The binder covers a varied stretch of bacterial methylenetetrahydrofolate reductase: a helix with exposed tyrosine and lysine side chains, a loop bearing histidine, cysteine and phenylalanine, and a polar patch between them. The binder itself has 67 residues in three helices. All structures and binding outcomes here are computed, not measured.

Target: MDTQNNNNFKAGSNLEKLLRRGEFVVTAELGPPRGASRDAVEEKAKLLTGCADAYNLTDCQTAMVRLSSIASGVMLLNMGMEPIIQMTCRDRNRIAMQSDILGAAALGMKNILCLTGDHQCFGDHPEAKGVFDIDSIQQLNMFREMRDEGKFQSGDELKVAPRLFLGSAANPFADPFKYRAPRLAKKIKAGSDFIQTQIIYNVKKFEEWMGHVRDMGLHKKVSILAGITPIKSLGMAKYMKKNVPGLDVPDEIIQRLEGVKSKKAEGINICLETIERVRKIEGVAGVHLMAIEWEETIPEIVERAGLLPRPTL

Starting binder: SILDGMTLREKNSAAESRWAELTGDSDDMTNSMIYLYARAVDDDSDDDDENEEKAEKKLEDAVDRMF

The two are predicted to dock like this:
Amino acid sequence: MDTQNNNNFKAGSNLEKLLRRGEFVVTAELGPPRGASRDAVEEKAKLLTGCADAYNLTDCQTAMVRLSSIASGVMLLNMGMEPIIQMTCRDRNRIAMQSDILGAAALGMKNILCLTGDHQCFGDHPEAKGVFDIDSIQQLNMFREMRDEGKFQSGDELKVAPRLFLGSAANPFADPFKYRAPRLAKKIKAGSDFIQTQIIYNVKKFEEWMGHVRDMGLHKKVSILAGITPIKSLGMAKYMKKNVPGLDVPDEIIQRLEGVKSKKAEGINICLETIERVRKIEGVAGVHLMAIEWEETIPEIVERAGLLPRPTL
Amino acid sequence: SILDGMTLREKNSAAESRWAELTGDSDDMTNSMIYLYARAVDDDSDDDDENEEKAEKKLEDAVDRMF
Repeated sequence: MDTQNNNNFKAGSNLEKLLRRGEFVVTAELGPPRGASRDAVEEKAKLLTGCADAYNLTDCQTAMVRLSSIASGVMLLNMGMEPIIQMTCRDRNRIAMQSDILGAAALGMKNILCLTGDHQCFGDHPEAKGVFDIDSIQQLNMFREMRDEGKFQSGDELKVAPRLFLGSAANPFADPFKYRAPRLAKKIKAGSDFIQTQIIYNVKKFEEWMGHVRDMGLHKKVSILAGITPIKSLGMAKYMKKNVPGLDVPDEIIQRLEGVKSKKAEGINICLETIERVRKIEGVAGVHLMAIEWEETIPEIVERAGLLPRPTL
Repeated sequence: SILDGMTLREKNSAAESRWAELTGDSDDMTNSMIYLYARAVDDDSDDDDENEEKAEKKLEDAVDRMF
């Protein structure tokens, strides 16, 4: 299934190679610190090493200033861990995007997640001017052209093309539902090689979306990694259900958390059940684990989900 | 404000729609709204209603800044 039938690799990253082999991959989010601390990056990396095939280094996630994704990626490479750097359109124009991706590629980074980015109003500098020169679909296409056609976005010749495995996000739960798979098709056409989806709590609706994806043949053109996040508390679950458009938290999640003493333990159980269910869905190539300020749970989740040891190349 | 009289959910949906119109990519704002909970609350607190209220207030303030 998918793009792995091609003998030529886009980047030759470990993530790309494992997906080509048909392995069920695991990626995990690693949030860089709010300080100039190599030790803070390395402590999280040591916690997560061996638990995933590649690690997302967020780019000032939620518009909060953090140590850069690219610098964090260099630190992971030095530890033998494979980074997925993230790059938002919020903080930089197309000149900076092209310059930074050349730098990242030259430093050995092969996987990138292209994101429009959260509006700065959510962050620690709400008066900052957002850039948003281009969006993430335009960003994908620009990076694909640099890689595949050897050209800058301007059309000028690029002398040493970067080798990149390009990713983007998808949200099955945003409205209108019937346009979600066609929107994924636009990201694939723009150049996305893999997708990390929004958090899945409503597995039934995710299955419906994957049905639309398969009807359009998209599962054969892109590797889809299902987004998974353990819930820490009943308050978190209620907040998400009530207030967050683009998430679908079913009533049964609330009921399960209400019915137990240990909310954290049940939140992990729900997460494990979700992983088991999504890996059985045709077209799902892996999971993307996002532990919201709870990274210490990732090793337990991966082990209990039967995802260890990770495959070797 | 054109947001006057809206519930928080309605404000959040309006913000997401405006963002999608401007950028063509609404997926990113969902994550910010989720992560605001983690920044707003003390995870050791057992008062779910108070924690939810703190997070909702912080979210409403952030969304209001968009408009």

Each variant is built on the best design so far, the incumbent, and compared with it. Mutations are always in the binder, and the residues they contact belong to the target.

## Variant 1: A20E, G24A, Y35R

A20, in helix 1, has no steady contact, while the backbone of loop residue G24 hydrogen-bonds to R183. Y35, in helix 2, hydrogen-bonds to E29 and Q61 and rests against Q61, T62 and I292.

The modeled complex suggests that these mutations leave binding about the same, so the starting design stays. E20 forms a salt bridge with R180, R35 forms one with E29, and A24 keeps the backbone bond. New charge pairs need not pay off, perhaps because charged groups must shed water to form them.

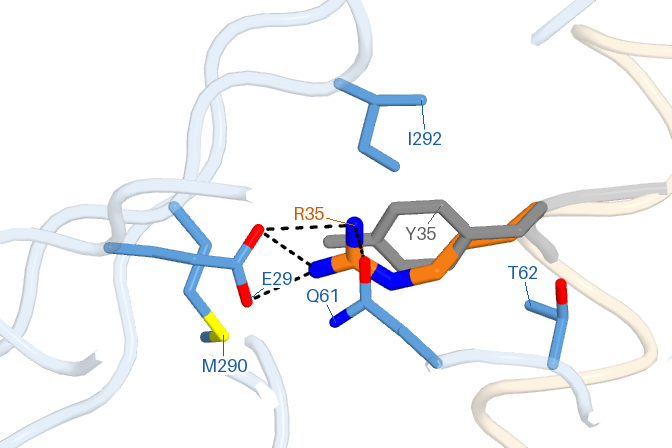
Y35R beside target E29, Q61, T62 and I292, with the old side chain in gray, the new one in orange and target residues in blue. Only one of the repeated predictions is pictured each time, with dashes for its possible hydrogen bonds; the discussion ignores those that don't recur across predictions.

## Variant 2: D27H, Y35R, L36V

All three sit in helix 2. D27 touches N171 and pairs with K187, Y35 bonds to E29 and Q61, and L36 leans on F122.

The predicted verdict is better, and this variant becomes the incumbent. H27 lies against A169 and hydrogen-bonds to Q198, R35 again pairs with E29, and V36 only grazes F122 and Y239. Histidine may suit its partly nonpolar surroundings better than aspartate, but no mutation can be credited alone.

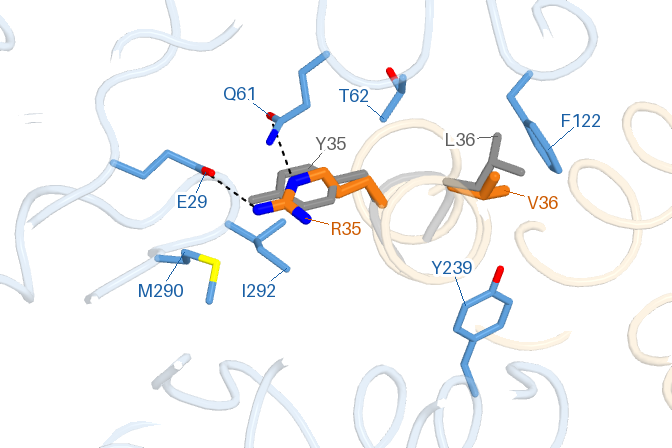
Y35R and L36V with target E29, Q61, T62, F122 and Y239.

## Variant 3: V36Y

V36 makes only glancing contact with F122 and Y239.

Compared with the incumbent, the binder carrying V36Y shows essentially no change in predicted affinity, and valine stays. Y36 lies against F122 and hydrogen-bonds to its backbone, while binder R39 loses a bond to T62. The gain and loss may cancel.

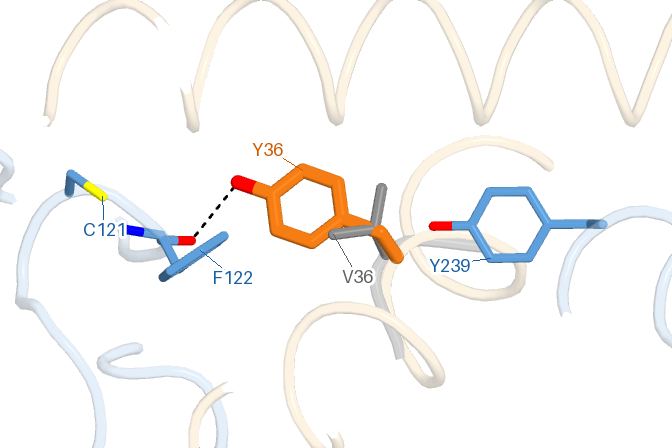
V36Y near target C121, F122 and Y239.

## Variant 4: R35K, L59D, R65K

R35 pairs with E29. In helix 3, L59 rests on Y239, and R65 bonds to the backbone of C121 and touches P126.

Together these mutations are predicted to impair binding severely, and they are dropped. The model cannot place the binder reliably, so there are no new contacts to read. Putting a charge against the Y239 ring is a plausible cost, though either lysine could also contribute.

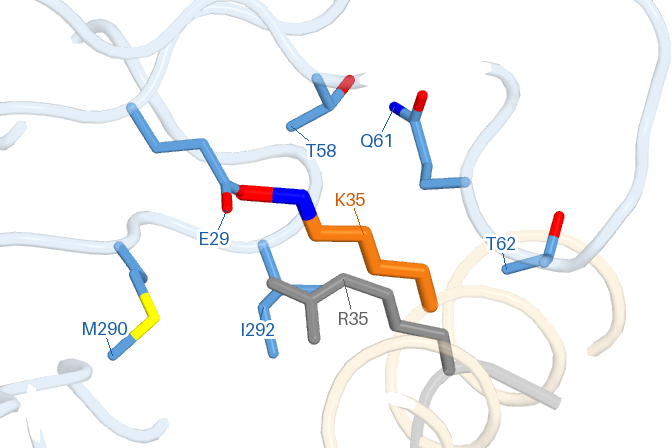
R35K with target E29, Q61, T62 and I292.

## Variant 5: M66F

M66, near the end of helix 3, lies against H119 and C121.

M66F leaves the design a stronger binder in the prediction and is carried forward. F66 touches the same two residues, so the contacts alone do not explain the gain. A flat, rigid ring may fit this loop better than flexible methionine.

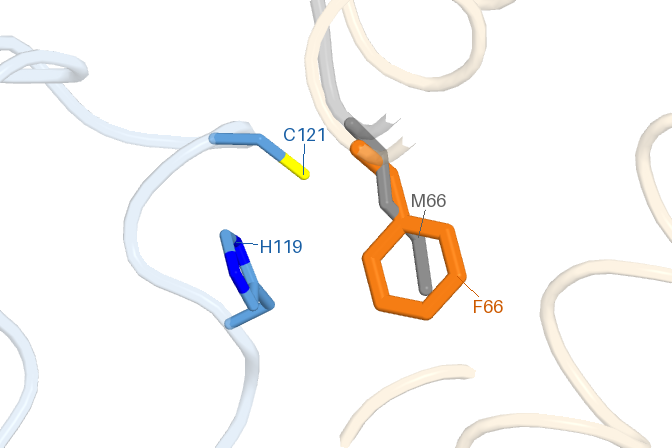
M66F against target H119 and C121.

## Variant 6: R9E

R9, in helix 1, hydrogen-bonds to the backbone of K241 and K242 and touches N243.

When R9E is introduced, predicted binding declines, so arginine stays. E9 touches K242, but both hydrogen bonds are gone. Nearby lysines might seem to invite an acid, yet arginine probably serves the backbone carbonyls at the end of this target helix, and glutamate cannot donate to them.

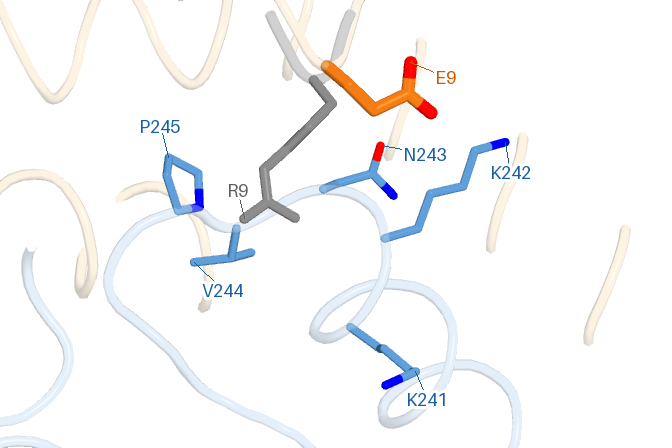
R9E beside target K241, K242, N243 and P245.

## Variant 7: Y37R

Y37, in helix 2, nestles against G235, M236 and Y239 and hydrogen-bonds to the backbone of M236.

Modeling suggests that Y37R greatly loosens binding, and it is discarded. No dependable bound arrangement emerges. The tyrosine likely acts as an anchor, with a broad ring and a placed hydroxyl that a flexible, charged arginine cannot replace.

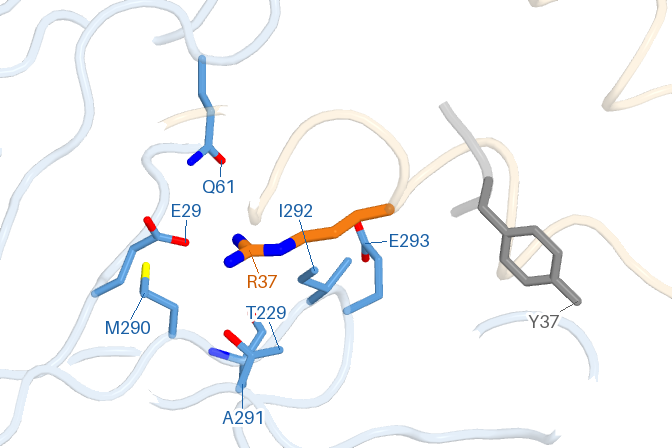
Y37R overlaid on the incumbent's pose, with target E29, Q61, M290, I292 and E293.

## Variant 8: E16D, A38I, A55D

E16 in helix 1 touches P245, A38 in helix 2 just reaches I292 and E293, and A55 in helix 3 sits against Y239.

The computed result is far worse, and the incumbent stands. The binder's position is too uncertain to assign contacts. As in variant 4, an aspartate replaces a nonpolar neighbor of Y239, which is suggestive, but neither variant tests that alone.

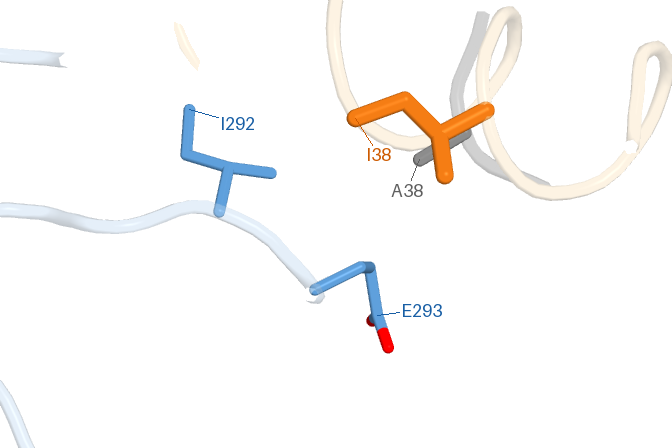
A38I near target I292 and E293.

## Variant 9: N12T

N12, in helix 1, hydrogen-bonds to the backbone of N243 and rests on P245.

Relative to the incumbent, N12T shows a gain in predicted affinity, and it is kept. T12 preserves both contacts, while binder L8 and L59 now reach N243. The compact threonine may let its neighbors settle closer while still supplying a hydrogen bond.

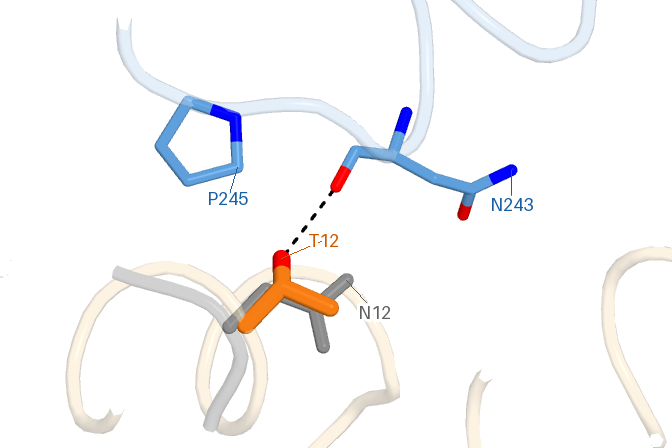
N12T with target N243 and P245.

## Variant 10: R35K, E56D, F66V

R35 pairs with E29, helix 3's E56 pairs with K242 and bonds to N243, and F66 covers H119 and C121.

These mutations are predicted to impair binding badly and are not kept. K35 and D56 retain the salt bridges and hydrogen bonds but lose packing against Q61 and N243, respectively. V66 merely brushes C121 and F122. All three side chains are smaller, so lost packing is a likely cause, though the blame cannot be divided.

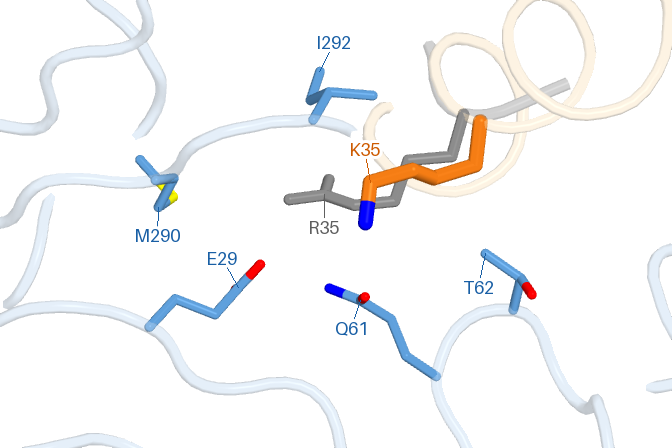
R35K among target E29, Q61, T62 and I292.

## Variant 11: M33W

M33, in helix 2, fits among F122, V244 and P245, with its backbone bonded to Y239.

M33W makes for a weaker binder in the model, so methionine remains. W33 has the same partners, but contacts shift elsewhere: binder L8 leaves N243 and H27 leaves A169. The bulky ring may nudge the binder out of its seat.

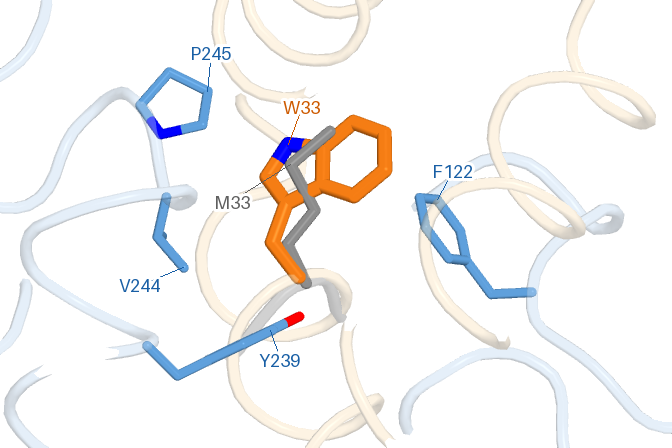
M33W among target F122, Y239, V244 and P245.

## Variant 12: T12L, T30N, I34L

T12 bonds to the backbone of N243. In helix 2, T30 bonds to the backbone of P245 and touches G246, while I34 lies against M240 and L247.

With these mutations, predicted binding falls sharply, and the incumbent is unchanged. L12 and N30 still touch the target, but neither keeps its hydrogen bond. L34 trades L247 for I292. The lost bonds are plausible culprits, although the altered packing could matter too.

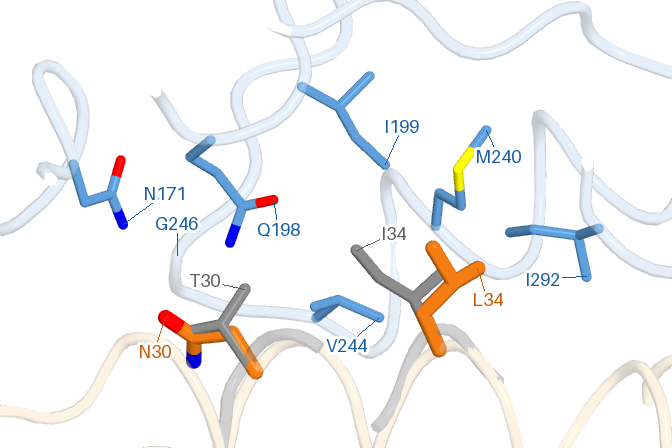
I34L and T30N with target Q198, M240, V244, G246 and I292.

## Variant 13: A38F, E52F, A55G

A38 skims I292 and E293. In helix 3, E52 lies along K238 and Y239, and A55 touches Y239.

The modeled complex suggests tighter binding, and this variant becomes the incumbent. F38 fills out against M236, I292 and E293, F52 spreads over K238, Y239 and K242, and G55 hardly reaches Y239. The rings probably bury more nonpolar surface, including the lysines' hydrocarbon stems, but the individual contributions are unknown.

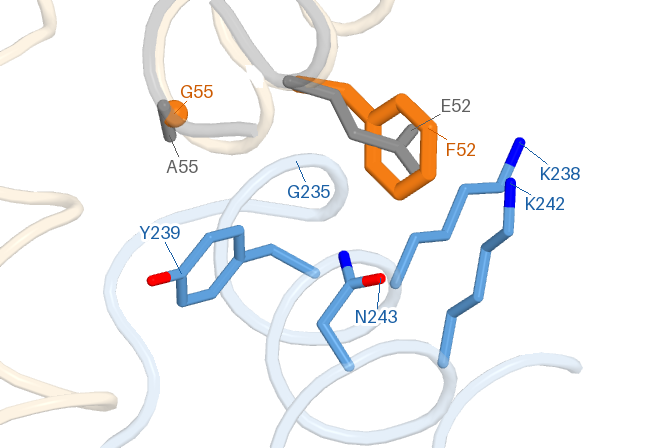
E52F and A55G along target K238, Y239, K242 and N243.

## Variant 14: E16M

E16 rests on P245.

The prediction comes out about even, so glutamate stays. M16 also rests on P245. Elsewhere, binder D25 gains hydrogen bonds to T116 and S136 while W19 loses one to G117. The proline contact seems not to need a charge.

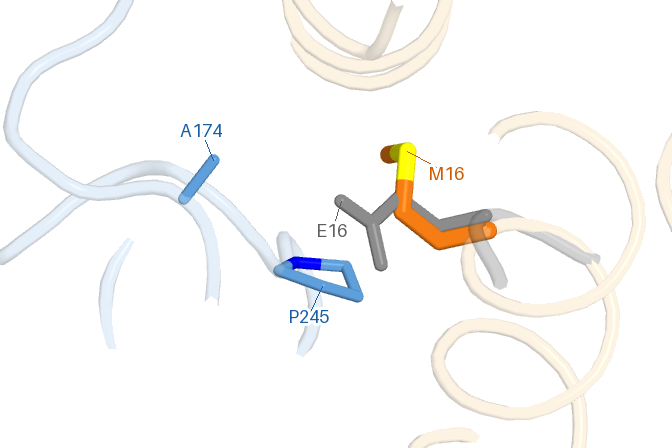
E16M near target A174 and P245.

## Variant 15: F66I

F66 lies against H119 and C121.

Against the incumbent, F66I shows a loss of predicted affinity and is set aside. I66 keeps both partners and adds F122, while binder R39 loses its bond to T62. Since phenylalanine also beats methionine, aromatic shape seems to matter here beyond simple greasiness.

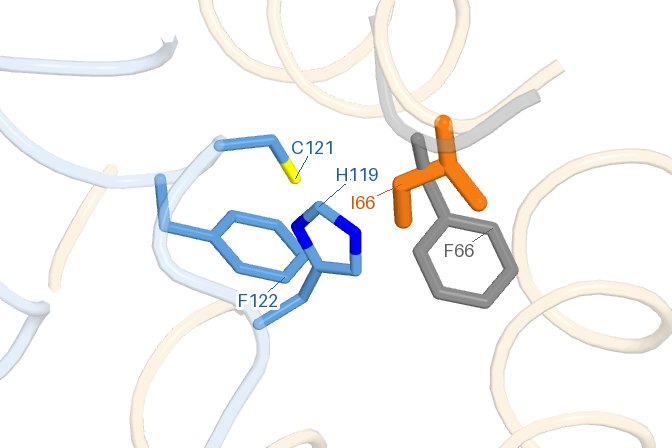
F66I with target H119, C121 and F122.

## What this target wants

The best design is variant 13, which carries N12T, D27H, Y35R, L36V, A38F, E52F, A55G and M66F. It is predicted to bind far better than the start, with a confidently modeled interface.

Final binder: SILDGMTLREKTSAAESRWAELTGDSHDMTNSMIRVYFRAVDDDSDDDDENFEKGEKKLEDAVDRFF

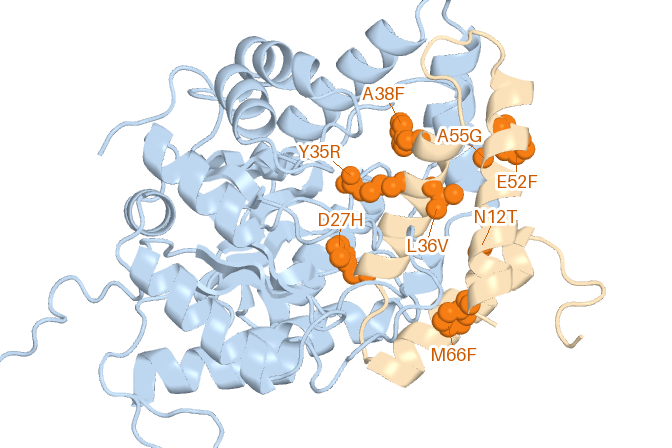
The final complex, with the target in pale blue, the binder in pale orange and side chains that differ from the start as orange spheres.

The predictions favor aromatic rings at binder position 37, against target G235, M236 and Y239, and at 66, against H119 and C121. Position 33 prefers methionine to the bulkier tryptophan. At the end of the target's helix, they favor hydrogen-bond donors: arginine at 9 and a compact threonine at 12.

Evidence from grouped mutations is less certain. It supports phenylalanines at 38 and 52, histidine at 27 beside target Q198, arginine at 35 facing target E29, and keeping binder T30 and I34. Positions 16 and 36 tolerate some variety.

The predictions argue against an acid at 9, arginine at 37 and aliphatic side chains at 66, and more tentatively against aspartate at 55 or 59 beside target Y239. Overall, they favor well-fitted packing and preserved bonds to the target's backbone over simply adding salt bridges.